Reading a nanobody's grip on a winged-helix regulator

The surface the binder covers is a shallow patch on a MarR family winged helix-turn-helix transcriptional regulator from Actinomycetes. One part is a helix face lined with small side chains, mostly alanine, that ends in a histidine and a charged loop. The other part is greasy, with leucines, glycine and proline, and has an arginine and glutamates close by. The binder is a nanobody, a single antibody domain that reaches its target mainly through three loops, CDR1, CDR2 and CDR3. Every structure and every verdict below is a prediction model's reading of the interface, not a bench measurement. Residues are numbered sequentially along each chain shown.

Target sequence: MDVPREDPASTADTTPPLTRRVGYVLKQALGLMRARMDEDLRPHGLTVPQYACLELLHGPADESPLELTNAELARGAFVSAQSMNQVVKTLHDRGLVERPAESVSGRRQPVRLTAAGRAAVTAAQGEVRAIEKRMLAPLTAAEGEATVAALTAMVAALHERPD

Starting nanobody: QVQLVESGGGLVQAGGTLKLSCAASGSTSNIISMAWYRQAPGKQRELVASITSAGFTLYADSVKGRFTISKDNAENTLYLRMNSLKPEDTAVYYCKALQNLRFIPYDYWGQGTQVTVSS

Predicted starting complex, target first:
Amino acid sequence: MDVPREDPASTADTTPPLTRRVGYVLKQALGLMRARMDEDLRPHGLTVPQYACLELLHGPADESPLELTNAELARGAFVSAQSMNQVVKTLHDRGLVERPAESVSGRRQPVRLTAAGRAAVTAAQGEVRAIEKRMLAPLTAAEGEATVAALTAMVAALHERPD
Amino acid sequence: QVQLVESGGGLVQAGGTLKLSCAASGSTSNIISMAWYRQAPGKQRELVASITSAGFTLYADSVKGRFTISKDNAENTLYLRMNSLKPEDTAVYYCKALQNLRFIPYDYWGQGTQVTVSS
Repeated sequence: MDVPREDPASTADTTPPLTRRVGYVLKQALGLMRARMDEDLRPHGLTVPQYACLELLHGPADESPLELTNAELARGAFVSAQSMNQVVKTLHDRGLVERPAESVSGRRQPVRLTAAGRAAVTAAQGEVRAIEKRMLAPLTAAEGEATVAALTAMVAALHERPD
Repeated sequence: QVQLVESGGGLVQAGGTLKLSCAASGSTSNIISMAWYRQAPGKQRELVASITSAGFTLYADSVKGRFTISKDNAENTLYLRMNSLKPEDTAVYYCKALQNLRFIPYDYWGQGTQVTVSS
């Protein structure tokens, strides 16, 4: 149960109802988004964590492919290291990722996309971007930008450990 | 890679003022927050203040009202203005940057600058 702990340092005299707490709204939005991704990625033969791994490795068209370790991939995809180890093994067995003979970054056992991996993530990206477009459709462009900025600020706040 | 270089530390009398600077260079895109931490001898490193790319600030209770964090985006420089300094503020102050590159969080630390507040 991912119920936020009430903060005694808050000056509010009441705790907001669950439907107005940002943590519970985020959990609902993420859950719905993930369910739609599962459904829309199925015809592409990809699970959500598999797609996330491929997208993390996918770089801009004009740059070299990224090389990331399993630990970096796990952090970026918000899954356990054990879960990402299985994802990478499956993608490797399918020929979608590879380990270069020499690491560019000196990082231990990094992976990168193969040509087939790049094709797979490119084919599936439209489905995922359509979900994001649908989520943002009730918002103006300015509201969408503000939402990303606010969520980024929340990520930074939780990453920093206040006293 | 992000490189952070602190400056502005030194010896100051209690009640005095210092301004710390932290110049960020290298691949600085997607830095989502910067922060000042401090470590006194024999103590754990603690957050002093942080500022997000959108300007949201957070302060430790012990410095609230006395310290001000700010960032100059044009100079890519983080500041900490420290007023009403106390001997308890004596510590090595570290600059930190959080880069969220493709959703992978990377922390970068400066070398630290000594602040000593004499009574």

In the starting design, the binder's K96 pairs its positive charge with the target's E160, while S33 and Y37 hydrogen-bond to that same glutamate. Binder residue R102 lies over G59, P60 and L66, I104 covers L68 and E72, and L98 rests on A156 and H159. This design is the first baseline; each step edits the current baseline.

What happens when CDR3 is reworked with R102F, F103N and D107N, alongside T52I in CDR2? Before the change, R102 covers G59, P60 and L66, F103 only grazes R75, G76 and F78, D107 hydrogen-bonds to H159, and T52 sits against A153. The result is a far poorer predicted binder, and the baseline stays. The model no longer settles on a placement it trusts, so there are no new contacts to read. One likely factor is charge, since R102F and D107N each remove one, but the four replacements cannot be separated.

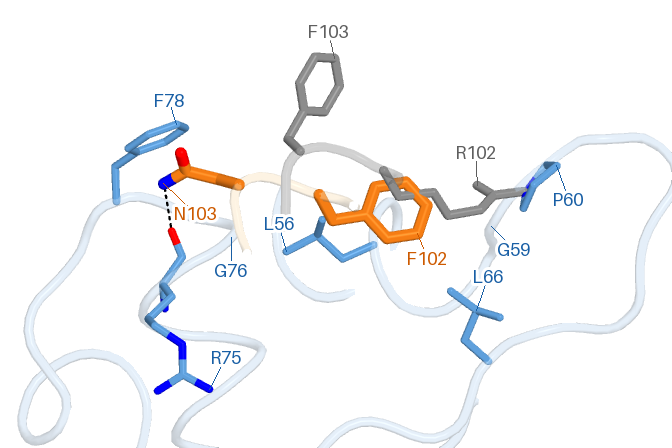
Close-up of R102F and F103N near the target's L56, G59, P60, L66 and G76, with old side chains gray, new ones orange and target residues blue. Only one of the repeated predictions is pictured each time, with dashes for its possible hydrogen bonds; the text counts only contacts that most of the models share.

Can the binder take S33I in CDR1 together with F103I and Y106G in CDR3? In the baseline, S33 hydrogen-bonds to E160, Y106 does the same with E72, and F103 makes only light contact. This variant is also a far poorer predicted binder, so the baseline is unchanged. Again the model finds no reliable placement. Isoleucine's side chain cannot hydrogen-bond to E160 as serine's does, which may contribute.

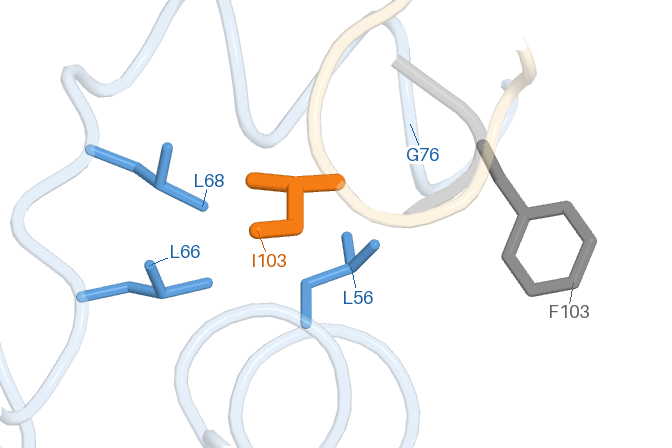
F103I, with the variant laid onto the earlier design's pose, beside the target's L56, L66, L68 and G76.

What do two aromatic replacements do, F56Y in CDR2 and P105F in CDR3? F56 has no steady contact with the target, and P105 rests on H159. The pair is a better predicted binder and becomes the new baseline. Y56 now lies on A149, A150 and A153, F105 covers V155 as well as H159, and the neighboring F103 settles on G76. There is a price: I32 leaves A156, and Y106 gives up its hydrogen bond to E72. The larger ring at 105 probably helps by covering more surface, though the two replacements are not tested apart.

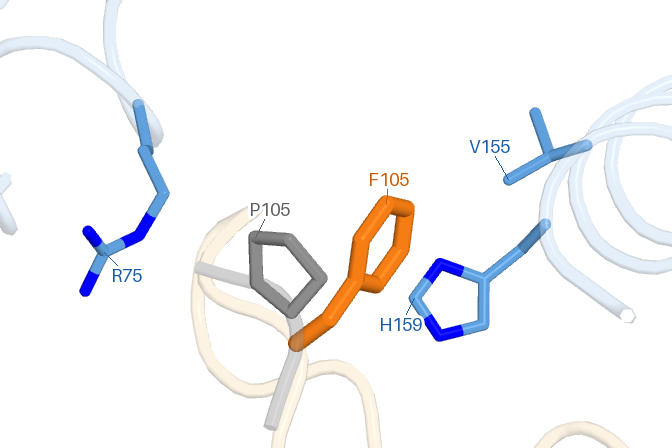
P105F beside the target's R75, V155 and H159.

Does the interface accept smaller side chains at two of its contacts, through Y56H and K96A? Y56 lies across the three alanines, and K96 forms the salt bridge with E160. The double replacement is a far poorer predicted binder, and the baseline holds. The predicted placement is not dependable. Alanine has no charge to offer E160, a plausible part of the trouble.

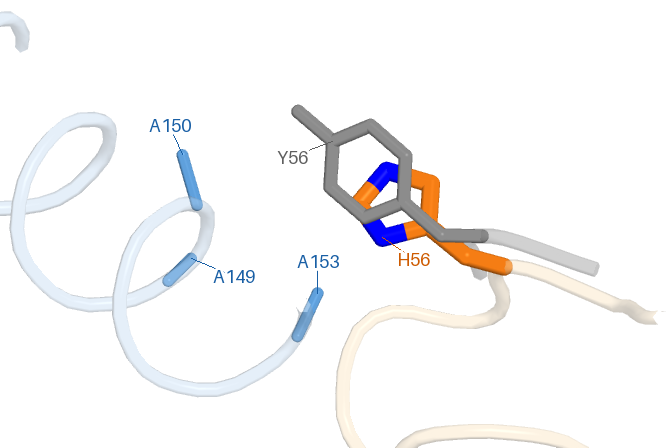
Y56H over the target's A149, A150 and A153.

How does CDR3 respond to K96P plus R102F? K96 still bridges to E160, and R102 still covers G59, P60 and L66. Together they give a far poorer predicted binder; the baseline carries on. The model cannot place the variant with confidence. Both replacements swap a positive charge for a neutral side chain, and that shared loss is the simplest inference.

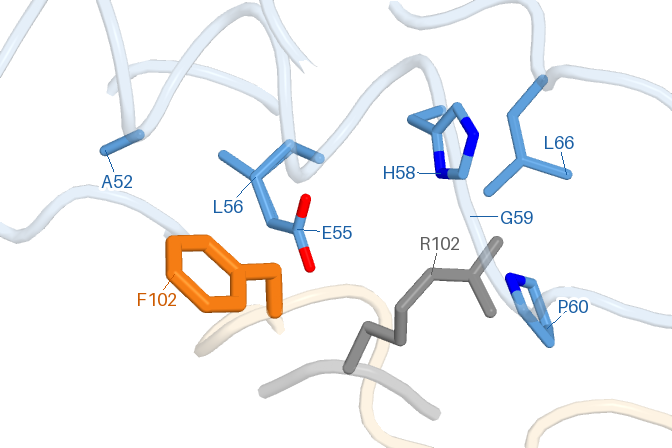
R102F beside the target's E55, L56, G59, P60 and L66.

What if CDR2 is trimmed with T52S and A54G while CDR3 takes F103I and I104E? T52 sits on A153, A54 grazes A149, F103 rests on G76, and I104 rests on L68. This set is a better predicted binder and replaces the baseline. S52 keeps the contact with A153, and G54 still just brushes A149. I103 reaches L68, E72 and G76, while E104 forms a salt bridge with R75. That pairing of opposite charges is the likeliest gain, although four replacements arrived together. F103I also appeared in an earlier failed set, so its company matters.

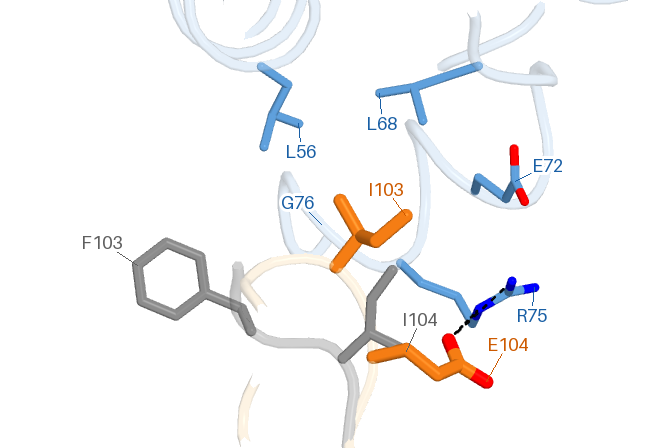
F103I and I104E, with the old binder laid onto the new pose, near the target's L56, L68, E72, R75 and G76.

Would a tyrosine do as well one stretch along CDR2, with S53Y and Y56S, while CDR3 takes K96P and L98I? S53 merely touches T152, Y56 covers the alanines, K96 bridges to E160, and L98 rests on A156 and H159. The answer is a far poorer predicted binder, and the baseline is kept. No trustworthy pose emerges. Serine at 56 offers much less surface to the alanines than tyrosine, one possible cause among four changes.

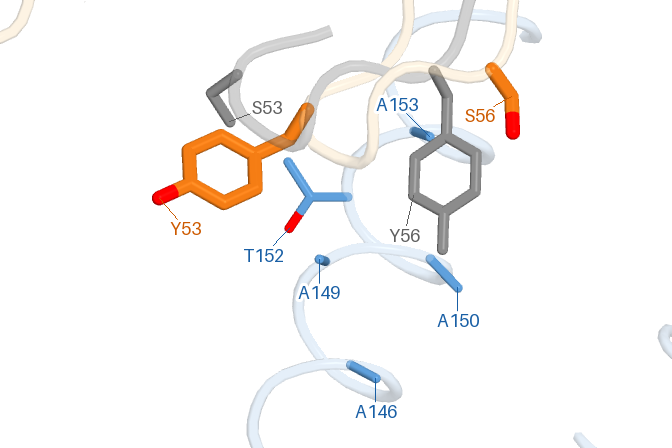
S53Y and Y56S, with the variant laid onto the earlier design's pose, near the target's A146, A149, A150, T152 and A153.

Can CDR3 carry more aromatic rings, through L98F, R102Y and D107Y? L98 sits on A156 and H159, D107 hydrogen-bonds to H159, and R102 now makes only light contact with L56, G59, P60, L66 and G76. With all three, the design is a far poorer predicted binder, so the baseline remains. The model gives no pose to rely on. Tyrosine at 102 and 107 removes a charge from each position, which may count against the set.

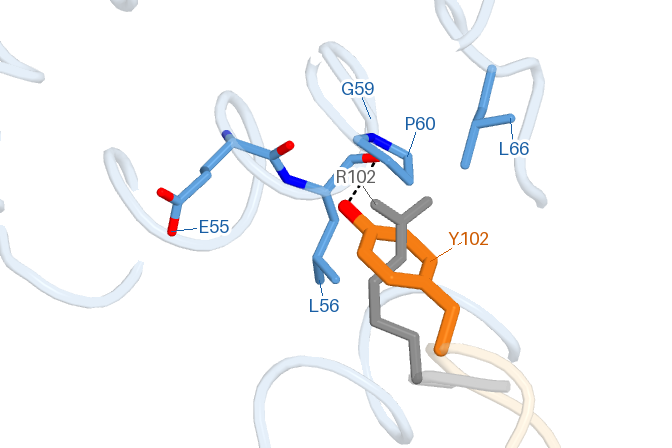
R102Y beside the target's E55, L56, G59, P60 and L66.

What follows when the greasy contacts are reshuffled with Y56F, I103F and F105L? Y56 covers A149, A150 and A153, I103 touches L68, E72 and G76, and F105 spans V155 and H159. This is a far poorer predicted binder, and the baseline does not move. Here, though, the contacts can be read, in a shifted pose. F56 touches E145 and A149, and S52 loses A153. F103 gains L56 and a backbone hydrogen bond to R75, while L105 keeps H159, adding a backbone hydrogen bond, but loses V155. Leucine is smaller than phenylalanine, which may explain that last loss. New contacts alone do not make a better design.

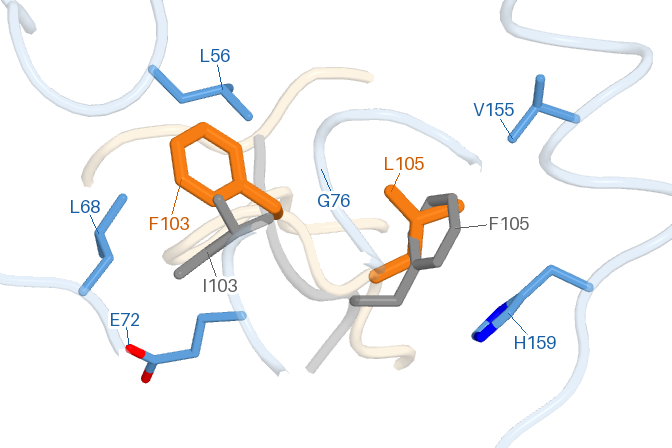
I103F and F105L near the target's L56, L68, E72, G76, V155 and H159.

Is there room for positive charge in CDR2, with S53R and G54R, if R102P takes one away from CDR3? S53 and G54 only brush T152 and A149, and R102's contacts are light too. The combination is a far poorer predicted binder, leaving the baseline in place. The complex cannot be placed confidently. Two long, charged side chains probably fit badly beside such small target residues.

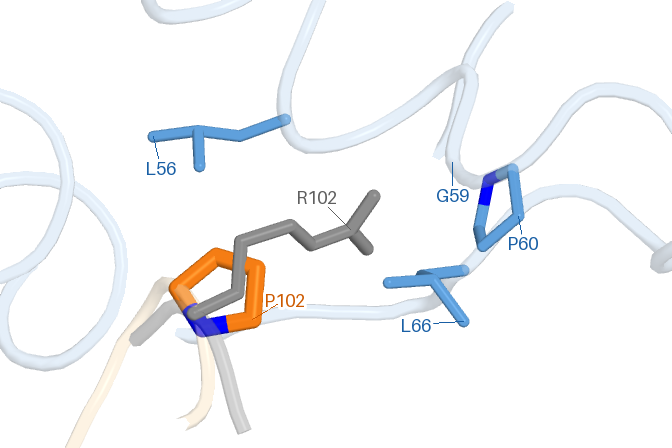
R102P beside the target's L56, G59, P60 and L66.

What does CDR1 tolerate, judged by I32L and S33R? I32 rests on T152, and S33 hydrogen-bonds to E160. The pair is a far poorer predicted binder; the baseline survives. No firm pose is available. An arginine near a glutamate might sound attractive, but it is far larger than serine, and crowding is one possible reason. The contacts do not settle the matter.

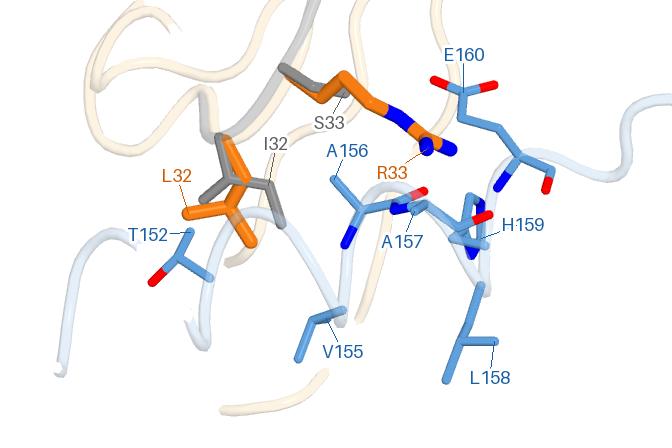
I32L and S33R, with the variant laid onto the earlier design's pose, near the target's T152, A156, H159 and E160.

How about bulkier or greasier choices along CDR3, with R102M, I103W and F105Y? R102 touches its surroundings lightly, I103 sits on L68, E72 and G76, and F105 covers V155 and H159. The outcome is a far poorer predicted binder, with the baseline retained. The model does not commit to a pose. Tryptophan is much larger than isoleucine and may not fit at 103, but its companions could matter as much.

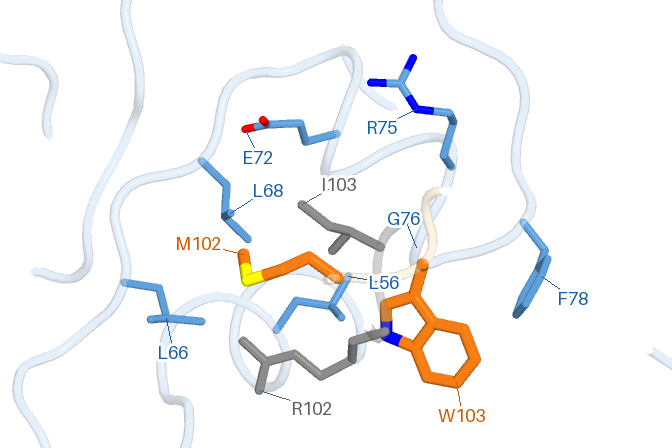
R102M and I103W near the target's L56, L66, L68, E72, R75 and G76.

Can small or neutral side chains serve instead, through S52N, R102S and D107G? S52 rests on A153, R102 makes its light contacts, and D107 hydrogen-bonds to H159. They produce a far poorer predicted binder, and the baseline stands. The pose is again unreliable. Glycine has no side chain with which to replace D107's hydrogen bond, a reasonable partial explanation.

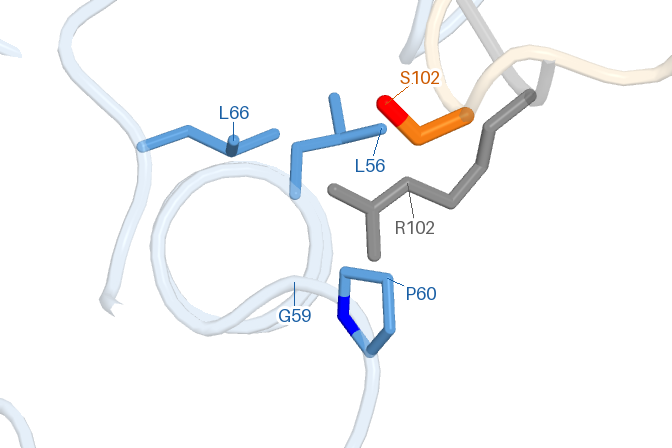
R102S beside the target's L56, G59, P60 and L66.

What do subtle changes of shape do, with L58I in CDR2 and L98I and L101P in CDR3? L98 sits on A156 and H159, whereas L58 and L101 have no steady contact. This trio is a better predicted binder and becomes the baseline. I98 now touches H159 and E160, I58 grazes A157, and P101 still contacts nothing. Elsewhere, I32 regains A156, and Y37 packs against E160 and hydrogen-bonds to the backbone of R161. Leucine and isoleucine are equally greasy, so a change of shape, rather than of polarity, may let the neighbors settle. The contacts do not show which replacement matters.

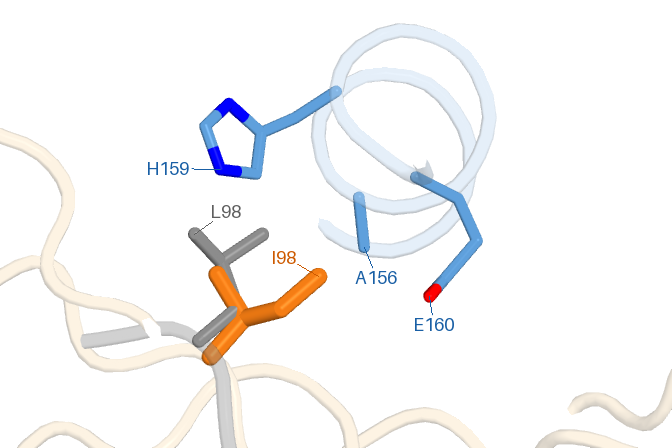
L98I beside the target's A156, H159 and E160.

Will leucine do at position 56, with Y56L, when D107T is made as well? Y56 covers A149, A150 and A153, and D107 hydrogen-bonds to H159. The two together are a far poorer predicted binder, so the baseline persists. There is no confident placement to inspect. Leucine lacks tyrosine's flat ring and hydroxyl, and threonine lacks aspartate's charge; either loss could contribute.

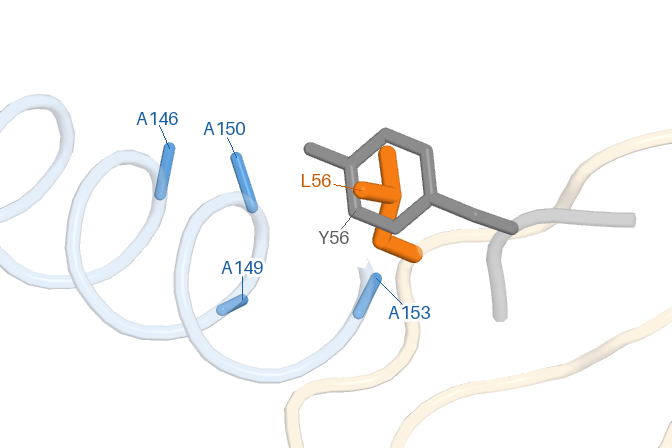
Y56L near the target's A146, A149, A150 and A153.

What becomes of the design with I58R, I98L, I103F and F105L? I58 grazes A157, I98 touches H159 and E160, I103 covers L56, L68, R75 and G76, and F105 spans V155 and H159. The set is a far poorer predicted binder, and the baseline is unchanged. The model cannot fix a pose. A charged arginine beside A157 is one likely misfit, but the four changes are entangled.

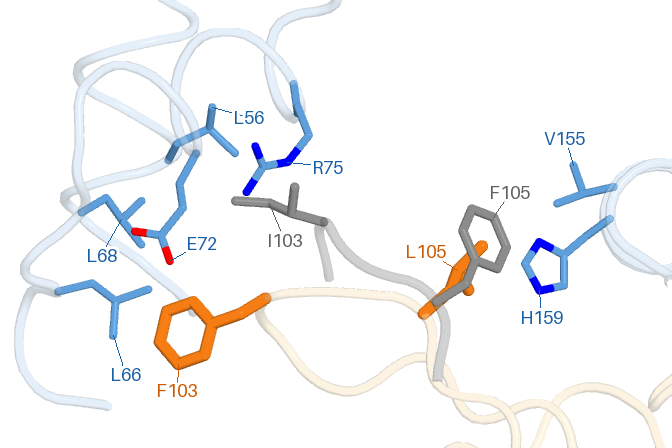
I103F and F105L, with the variant laid onto the earlier design's pose, near the target's L56, L68, E72, R75, V155 and H159.

The best design overall is therefore the one that gained L58I, L98I and L101P, on top of F56Y, P105F, T52S, A54G, F103I and I104E. It is a far better predicted binder than the starting nanobody.

Best design: QVQLVESGGGLVQAGGTLKLSCAASGSTSNIISMAWYRQAPGKQRELVASISSGGYTIYADSVKGRFTISKDNAENTLYLRMNSLKPEDTAVYYCKAIQNPRIEFYDYWGQGTQVTVSS

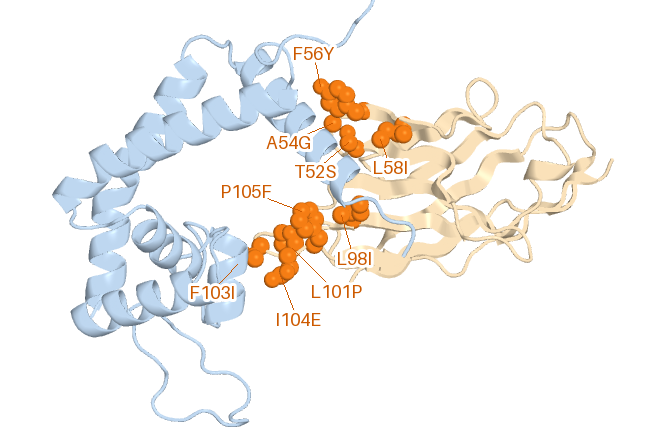
The whole final complex, with the target pale blue, the binder pale orange and the side chains that differ from the start shown as orange spheres.

What does this target want from a binder? At its charged end, the predictions favor a lysine at 96, which pairs with E160 and also hydrogen-bonds to the backbone of R161. Alanine and proline there appear only in failed sets. Y37 supports the same corner, and an aspartate at 107 keeps a hydrogen bond to H159; all four substitutes tried at 107 sit in far poorer designs.

Along the alanine-lined helix, the predictions favor tyrosine at 56 and a small residue, such as serine, at 52. Histidine, serine, phenylalanine and leucine at 56 all come with failures. Phenylalanine at 105 suits V155 and H159; leucine and tyrosine there do not appear in any improved design.

On the greasy side, isoleucine at 103 and glutamate at 104 work together in the best model, the latter pairing with R75. Arginine at 102 covers P60 and L66 and hydrogen-bonds to the backbone of L56; phenylalanine, tyrosine, proline, methionine and serine there all accompany far poorer predictions.

The predictions advise against removing the charges at 96, 102 and 107, or adding arginine at 33, 53, 54 or 58. Because every step combined replacements, these are patterns to test one at a time, not proven rules.